Engineer: The target is a lumazine-binding protein from Flavobacterium: MEQHEKIRNAVTEFIKAGDNSDTEKLSGILHPNFKNTQHGFFENKGVVIFDKQEYIALVAAKTFGGNPRTLEIVQLDHVGSIAMVKALLKSSKLSFTSFISLVMDENNEWTVIGNFPHITTVS

The starting binder is a nanobody: QVQLQESGGGLVQAGGSLRLSCAASGSTDNIIRMGWYRQAPGKEREFVAGIIYTGITSYADSVKGRFTISRDNAKNTVYLQMNSLKPEDTAVYYCAVLARSNDGEVLPYEAIPDYWGQGTQVTVSS

Predicted structure:
């Protein structure tokens, strides 16, 4: 299978797992060293970083995810065992411009190791 | 509907400590986040500290390092340990709760608490 298609599939599965609150699937696609980095979280206006366990907990609580989002991959850069995807996502209330980083693991499977969203409300 | 009961306020000298408590009752299954806000005379209500039910905390810059928010998983109760108190900390402290909406989507950037306690006075004398 073409590596670009595998990368797109990994991103799609990452987004679907969050949208469906499927924390077991999410745990399987996230690299152990996964970080979600964002500006702002509730009253905190600065940079906030969540590790894999924290991110999964936020999805379990439906603080993140839990609603369907449209996904458009607008850029995909792949070099060897690393990749970066720029994605546009939209839910009923939120709009995302996200940089999603991936690495190939020891089993030649693409894992999501970083999510860097810019989040705005749809008004 | 959620009911909030604050306690632990009072008068304390600068440099002292107080521990505030807030117990939530009623429809508590939908609580996403509990937190503390404060309002000094003539000022706007401001955020102090918050905790989501998974344990992630946040603090206003003015209290970071001096205040600690924690929760009791079994009792739907949050605590605010306030150390090294300053006269500028004098305010009415309100417990507040954000509940999950029916559609399951929380708006972190615009999250306004759904339920508020009656407040407890904290006065720090110089």

How does it sit?

Analyst: It has no reliably predicted placement. All structures and binding changes here come from computation, not experiment. Numbering runs sequentially along each chain.

Engineer: Take I to Y at binder position 52, in CDR2, with no known contacts. What does that do to predicted affinity?

Analyst: Lowers it. The variant has no settled position either, so contacts offer no explanation. The start remains the incumbent, our best so far.

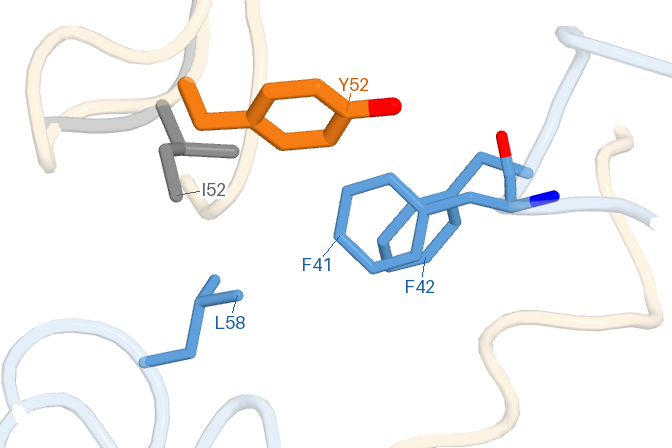
I to Y at position 52 near target F41, F42 and L58, with the old side chain gray, the new orange and target residues blue. Throughout, dashed lines are the polar contacts of just the one model drawn; the text goes by what most predictions agree on, which may be fewer bonds.

Engineer: Assume Y to Q at position 109, in CDR3, also without known contacts. Is binding predicted to drop?

Analyst: No, it's predicted to rise, giving a new incumbent. Q109 rests against target G40 and hydrogen-bonds to the backbone of H39 and G40. A flexible amide probably suits that exposed backbone better than a bulky ring.

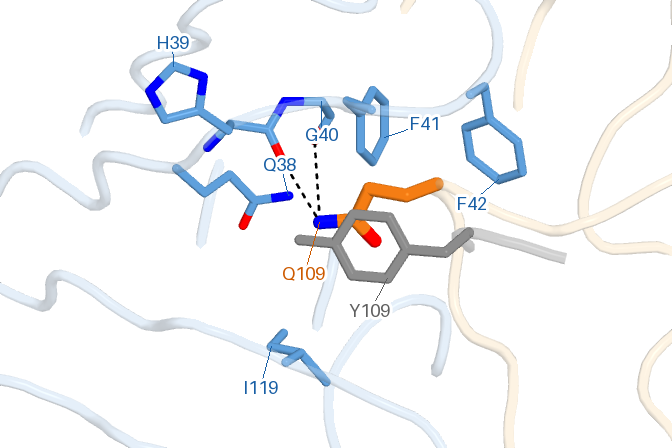
Y to Q at position 109, with target H39 and G40.

Engineer: Binder I32, in CDR1, leans on target T63. Is I to V there expected to increase affinity?

Analyst: No real change is expected, so I32 stays. The shorter valine only grazes T63, suggesting that contact contributes little.

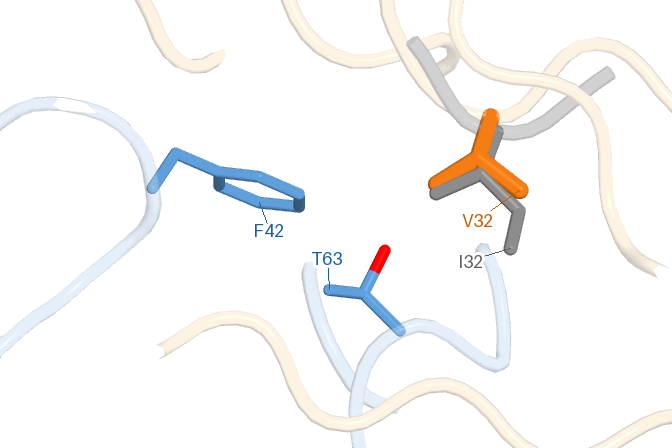
I to V at position 32, with target F42 and T63.

Engineer: Next come Y to V at 53, D to E at 103, V to S at 106 and Q to H at 109. Y53 contacts target A61, D103 salt-bridges K93, V106 brushes T63 and L94, and Q109 grips the backbone. Is this a gain in affinity?

Analyst: No, predicted affinity falls, and the placement becomes uncertain. Disturbing those polar anchors may be responsible, but no swap is isolated.

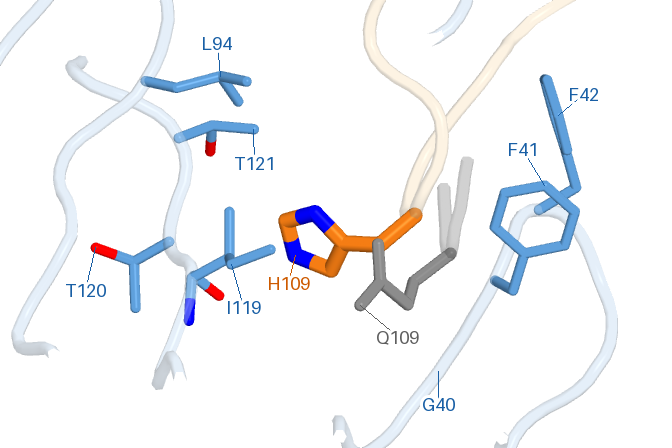
Q to H at position 109, with target G40, F41 and I119.

Engineer: Try just Y to S at position 53, the residue against target A61. Stronger or weaker than the incumbent?

Analyst: Stronger in the prediction, and it takes over. S53 only skims A61 and T63, but binder T54 shifts from A61 to L58, and I56 gains F50. Removing the ring plausibly lets CDR2 settle onto those hydrophobic residues.

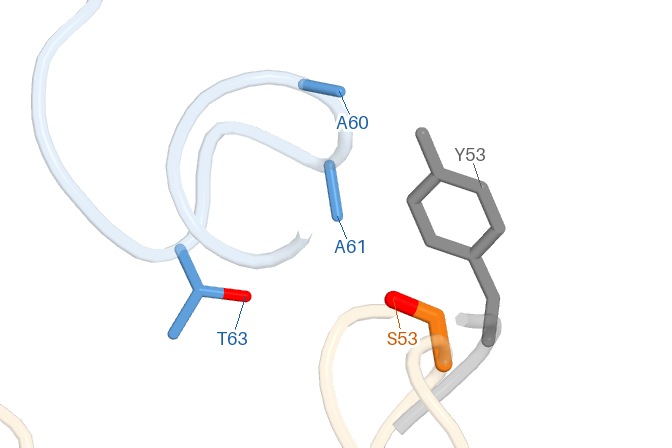
Y to S at position 53, with target A61 and T63.

Engineer: Binder I56 lies against target F50 and L58, and A111 against F42. What does swapping both to F do?

Analyst: It lowers predicted affinity. F56 keeps F50 but trades L58 for F41, while F111 finds no lasting partner. Binder E105 gains a hydrogen bond to S92, but one or both rings may fit poorly.

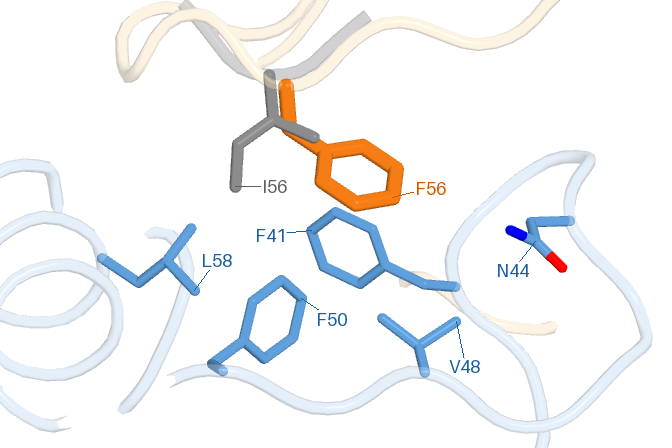
I to F at position 56, with target F41, F50 and L58.

Engineer: Assume I to P at 32, I to K at 56, G to Y at 104 and A to P at 111. I32 grazes target F42 and T63, I56 and A111 sit as before, and G104 has no steady partner. Is binding predicted to drop?

Analyst: Yes, sharply, with no dependable placement left. Charge on a hydrophobic patch or prolines constraining the loops could each hurt.

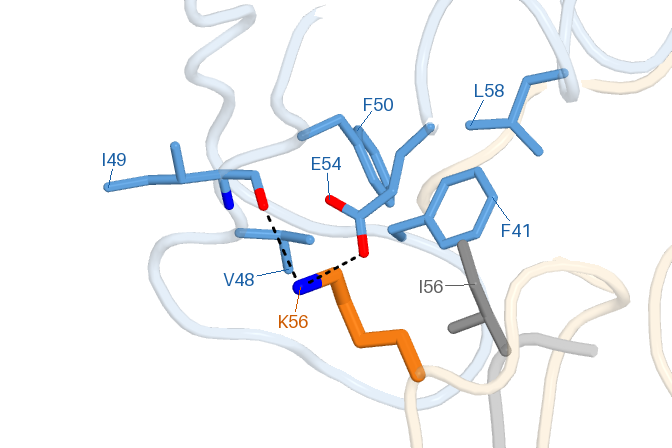
I to K at position 56, with target F41, F50 and L58.

Engineer: Consider I to R at 32 with P to F at 108. I32 makes those light contacts, while P108 nestles against target F41 and F42, bonding backbone to backbone with F42. Is an increase expected?

Analyst: No, a large decrease is expected. The binder loses its defined position, leaving no contacts to show which swap is responsible.

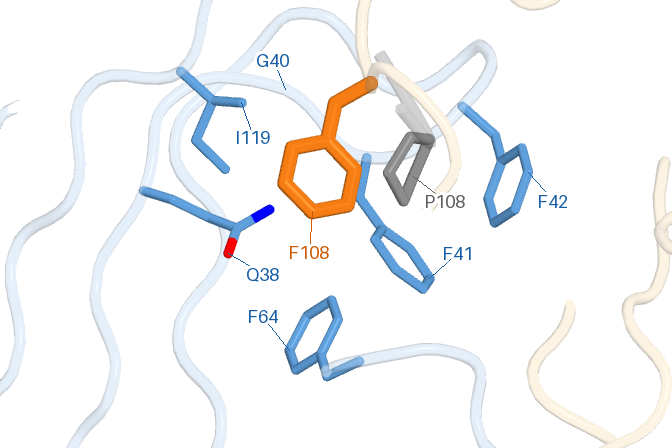
P to F at position 108, with target F41, F42 and F64.

Engineer: Now I to V at 52, S to V at 53, G to A at 104 and P to K at 108. I52 and P108 both contact target F41 and F42, S53 skims A61 and T63, and G104 is free. Does affinity improve?

Analyst: No, it's predicted to decline. V52 keeps both rings, V53 brushes A61, and A104 brushes S92 and K93. K108 hardly reaches F42 and loses the backbone bond, while neighbouring CDR3 contacts with L94, I119 and G40 disappear. Lysine beside aromatic rings is a plausible, unproven cause.

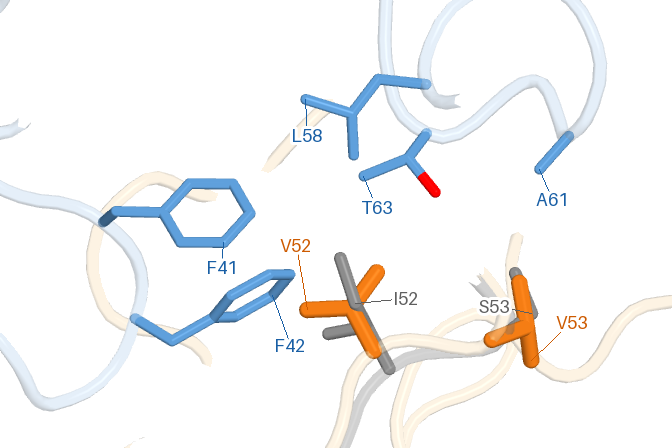
I to V at 52 and S to V at 53, with target F41, F42 and A61.

Engineer: Binder R33 lies on target F42 and salt-bridges E43. Is R to K there stronger or weaker?

Analyst: Neither, it's modelled as about on par, so R33 stays. Lysine preserves both interactions, presumably because it is also long and positive.

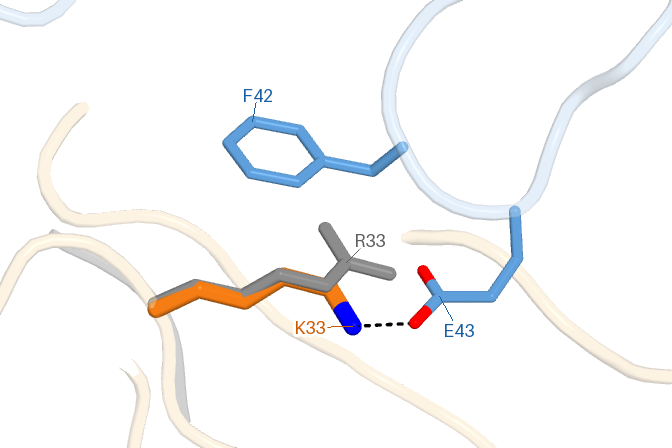
R to K at position 33, with target F42 and E43.

Engineer: Binder L107 contacts target L94 and I119, and A111 contacts F42. What do L to N at 107 and A to S at 111 do?

Analyst: Nothing meaningful; predicted affinity holds steady, and neither is adopted. Both keep their partners, and N107 adds a hydrogen bond to the I119 backbone. The cost of burying polar groups may offset that.

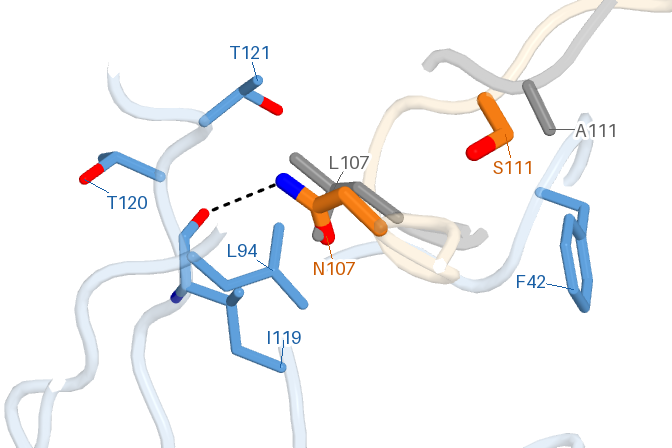
L to N at 107 and A to S at 111, with target F42, L94 and I119.

Engineer: Assume R to I at 100 and P to Y at 108. R100 touches target K62 and bonds to its backbone, and P108 holds F41 and F42. Is binding predicted to drop?

Analyst: No, it's predicted to stay level, and the incumbent stands. I100 lets go, while Y108 keeps proline's contacts and adds F64 and T63, including a hydrogen bond to the T63 backbone. Gain and loss may cancel; either way, a ring can fit at 108.

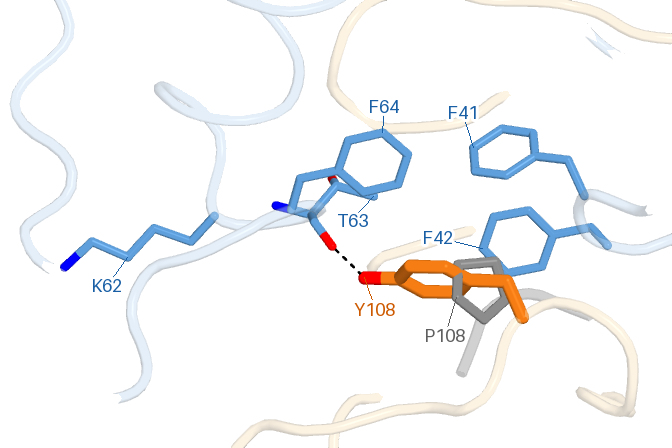
P to Y at position 108, with target F42, T63 and F64.

Engineer: Take P to V at 108, on those same phenylalanines, with D to S at 114, which has no steady partner. Is an increase expected?

Analyst: Yes, and both carry forward. V108 retains F41, F42 and the backbone bond, and adds F64. S114 remains unengaged, so hydrophobic packing by valine is the likelier explanation, though it isn't tested alone.

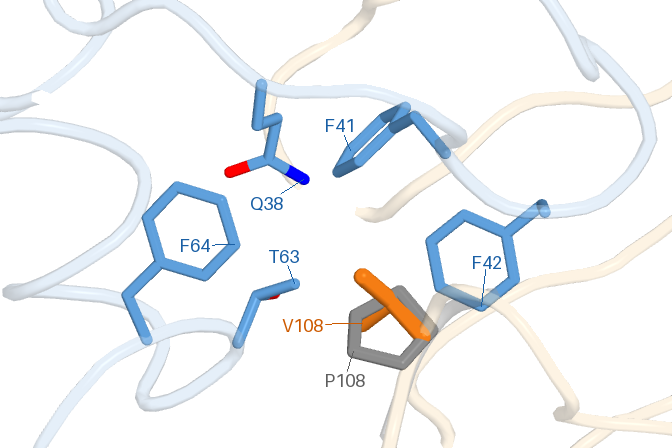
P to V at position 108, with target F41, F42 and F64.

Engineer: Next are R to D at 100 and Q to N at 109. The originals bond to the target backbone at K62 and H39, respectively. Is that a gain?

Analyst: No, predicted affinity falls steeply. D100 disengages, and N109 still touches G40 but loses its hydrogen bond. CDR2 also sheds contacts with F41 and L58. Both replacements may be too short, and aspartate cannot donate arginine's hydrogen bond.

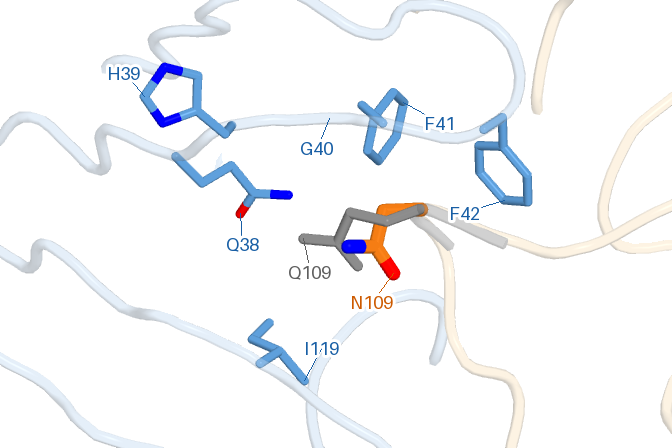
Q to N at position 109, with target H39 and G40.

Engineer: Try I to V at 52, against target F41 and F42, with S to N at 58, which grazes E43. Stronger or weaker?

Analyst: Stronger, as modelled, making this the incumbent. V52 keeps both rings and N58 meets target N44, though binder L107 loses T120. Asparagine's extra reach may help along this polar loop, but the swaps aren't separated.

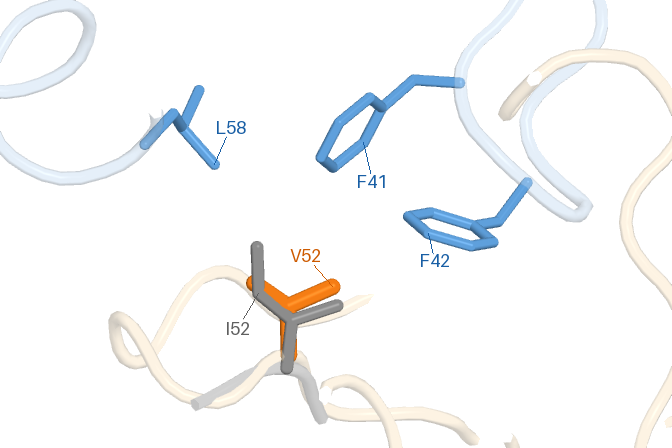
I to V at position 52, with target F41 and F42.

Engineer: What does R to W at position 33 do, given arginine's contact with target F42 and salt bridge to E43?

Analyst: Predicted affinity barely moves, so it isn't adopted. W33 keeps F42 without the salt bridge, which seems dispensable. Elsewhere, gains such as binder Y37 reaching E43 may balance losses such as V108 leaving F64.

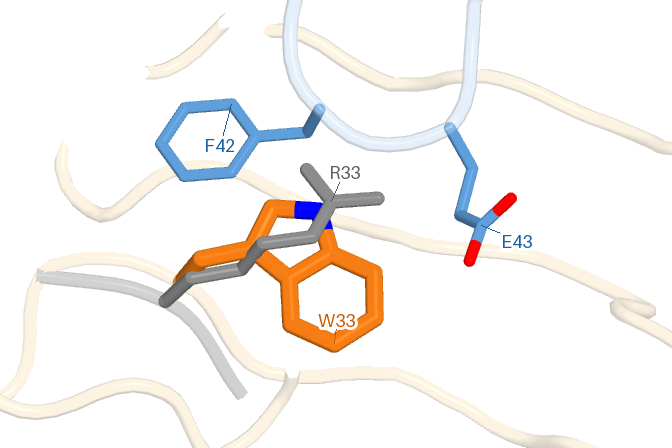
R to W at position 33, with target F42 and E43.

Engineer: Assume T to I at 28, R to W at 33, E to L at 105 and L to N at 107. T28 is free, and R33 holds target F42 and E43. E105 contacts N67, K93 and L94, hydrogen-bonding to S91 and the K93 backbone. L107 touches L94 and I119. Is binding predicted to drop?

Analyst: No, it's predicted to rise, and all are kept. I28 stays free, W33 rests on F42, L105 moves against G65, N67 and R69, and N107 adds the I119 backbone bond. Since W33 and N107 appeared in neutral variants, L105's new packing is a candidate explanation, but the combination may matter.

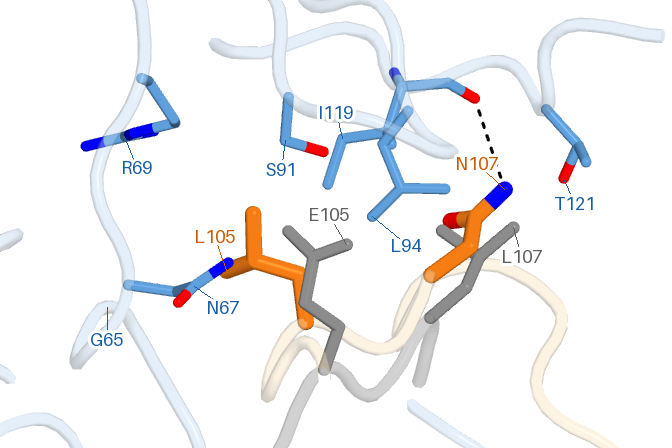
E to L at 105 and L to N at 107, with target N67, R69 and I119.

Engineer: Which design is best overall, and what does this target want?

Analyst: That last variant, with a confident interface and far better predicted binding than the start: QVQLQESGGGLVQAGGSLRLSCAASGSIDNIIWMGWYRQAPGKEREFVAGIVSTGITNYADSVKGRFTISRDNAKNTVYLQMNSLKPEDTAVYYCAVLARSNDGLVNVQEAIPSYWGQGTQVTVSS

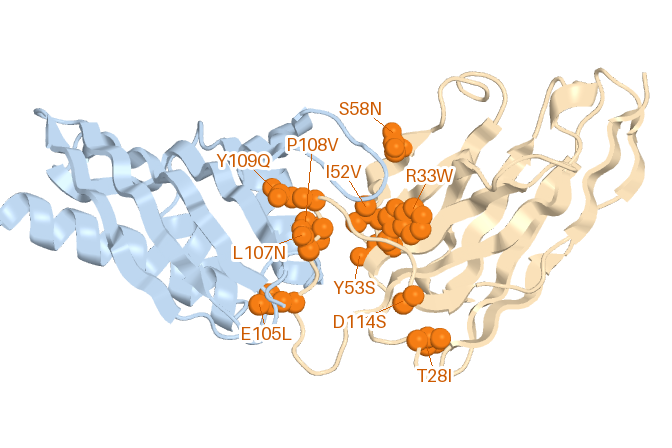
The final complex, target pale blue and binder pale orange, with side chains changed from the start as orange spheres.

The predictions favor hydrophobic cover for target F41 and F42: compact valines at binder 52 and 108, with I32, W33, L98 and A111 around F42. A small residue at 53 seems to let T54 and I56 reach the patch around target L58 and F50.

They also favor polar side chains that reach target backbone: Q109, now bonding to P117 and I119, N107 to I119, R100 to K62 and G65, and N58 to E43. Binder Y37 hydrogen-bonds to E43, D103 pairs with K93, and L105 covers the loop around N67.

They disfavor tyrosine at 53 or 109. More tentatively, since these swaps came in groups, avoid lysine at 56 or 108, phenylalanine at 56 or 111, proline or arginine at 32, and aspartate at 100 combined with asparagine at 109.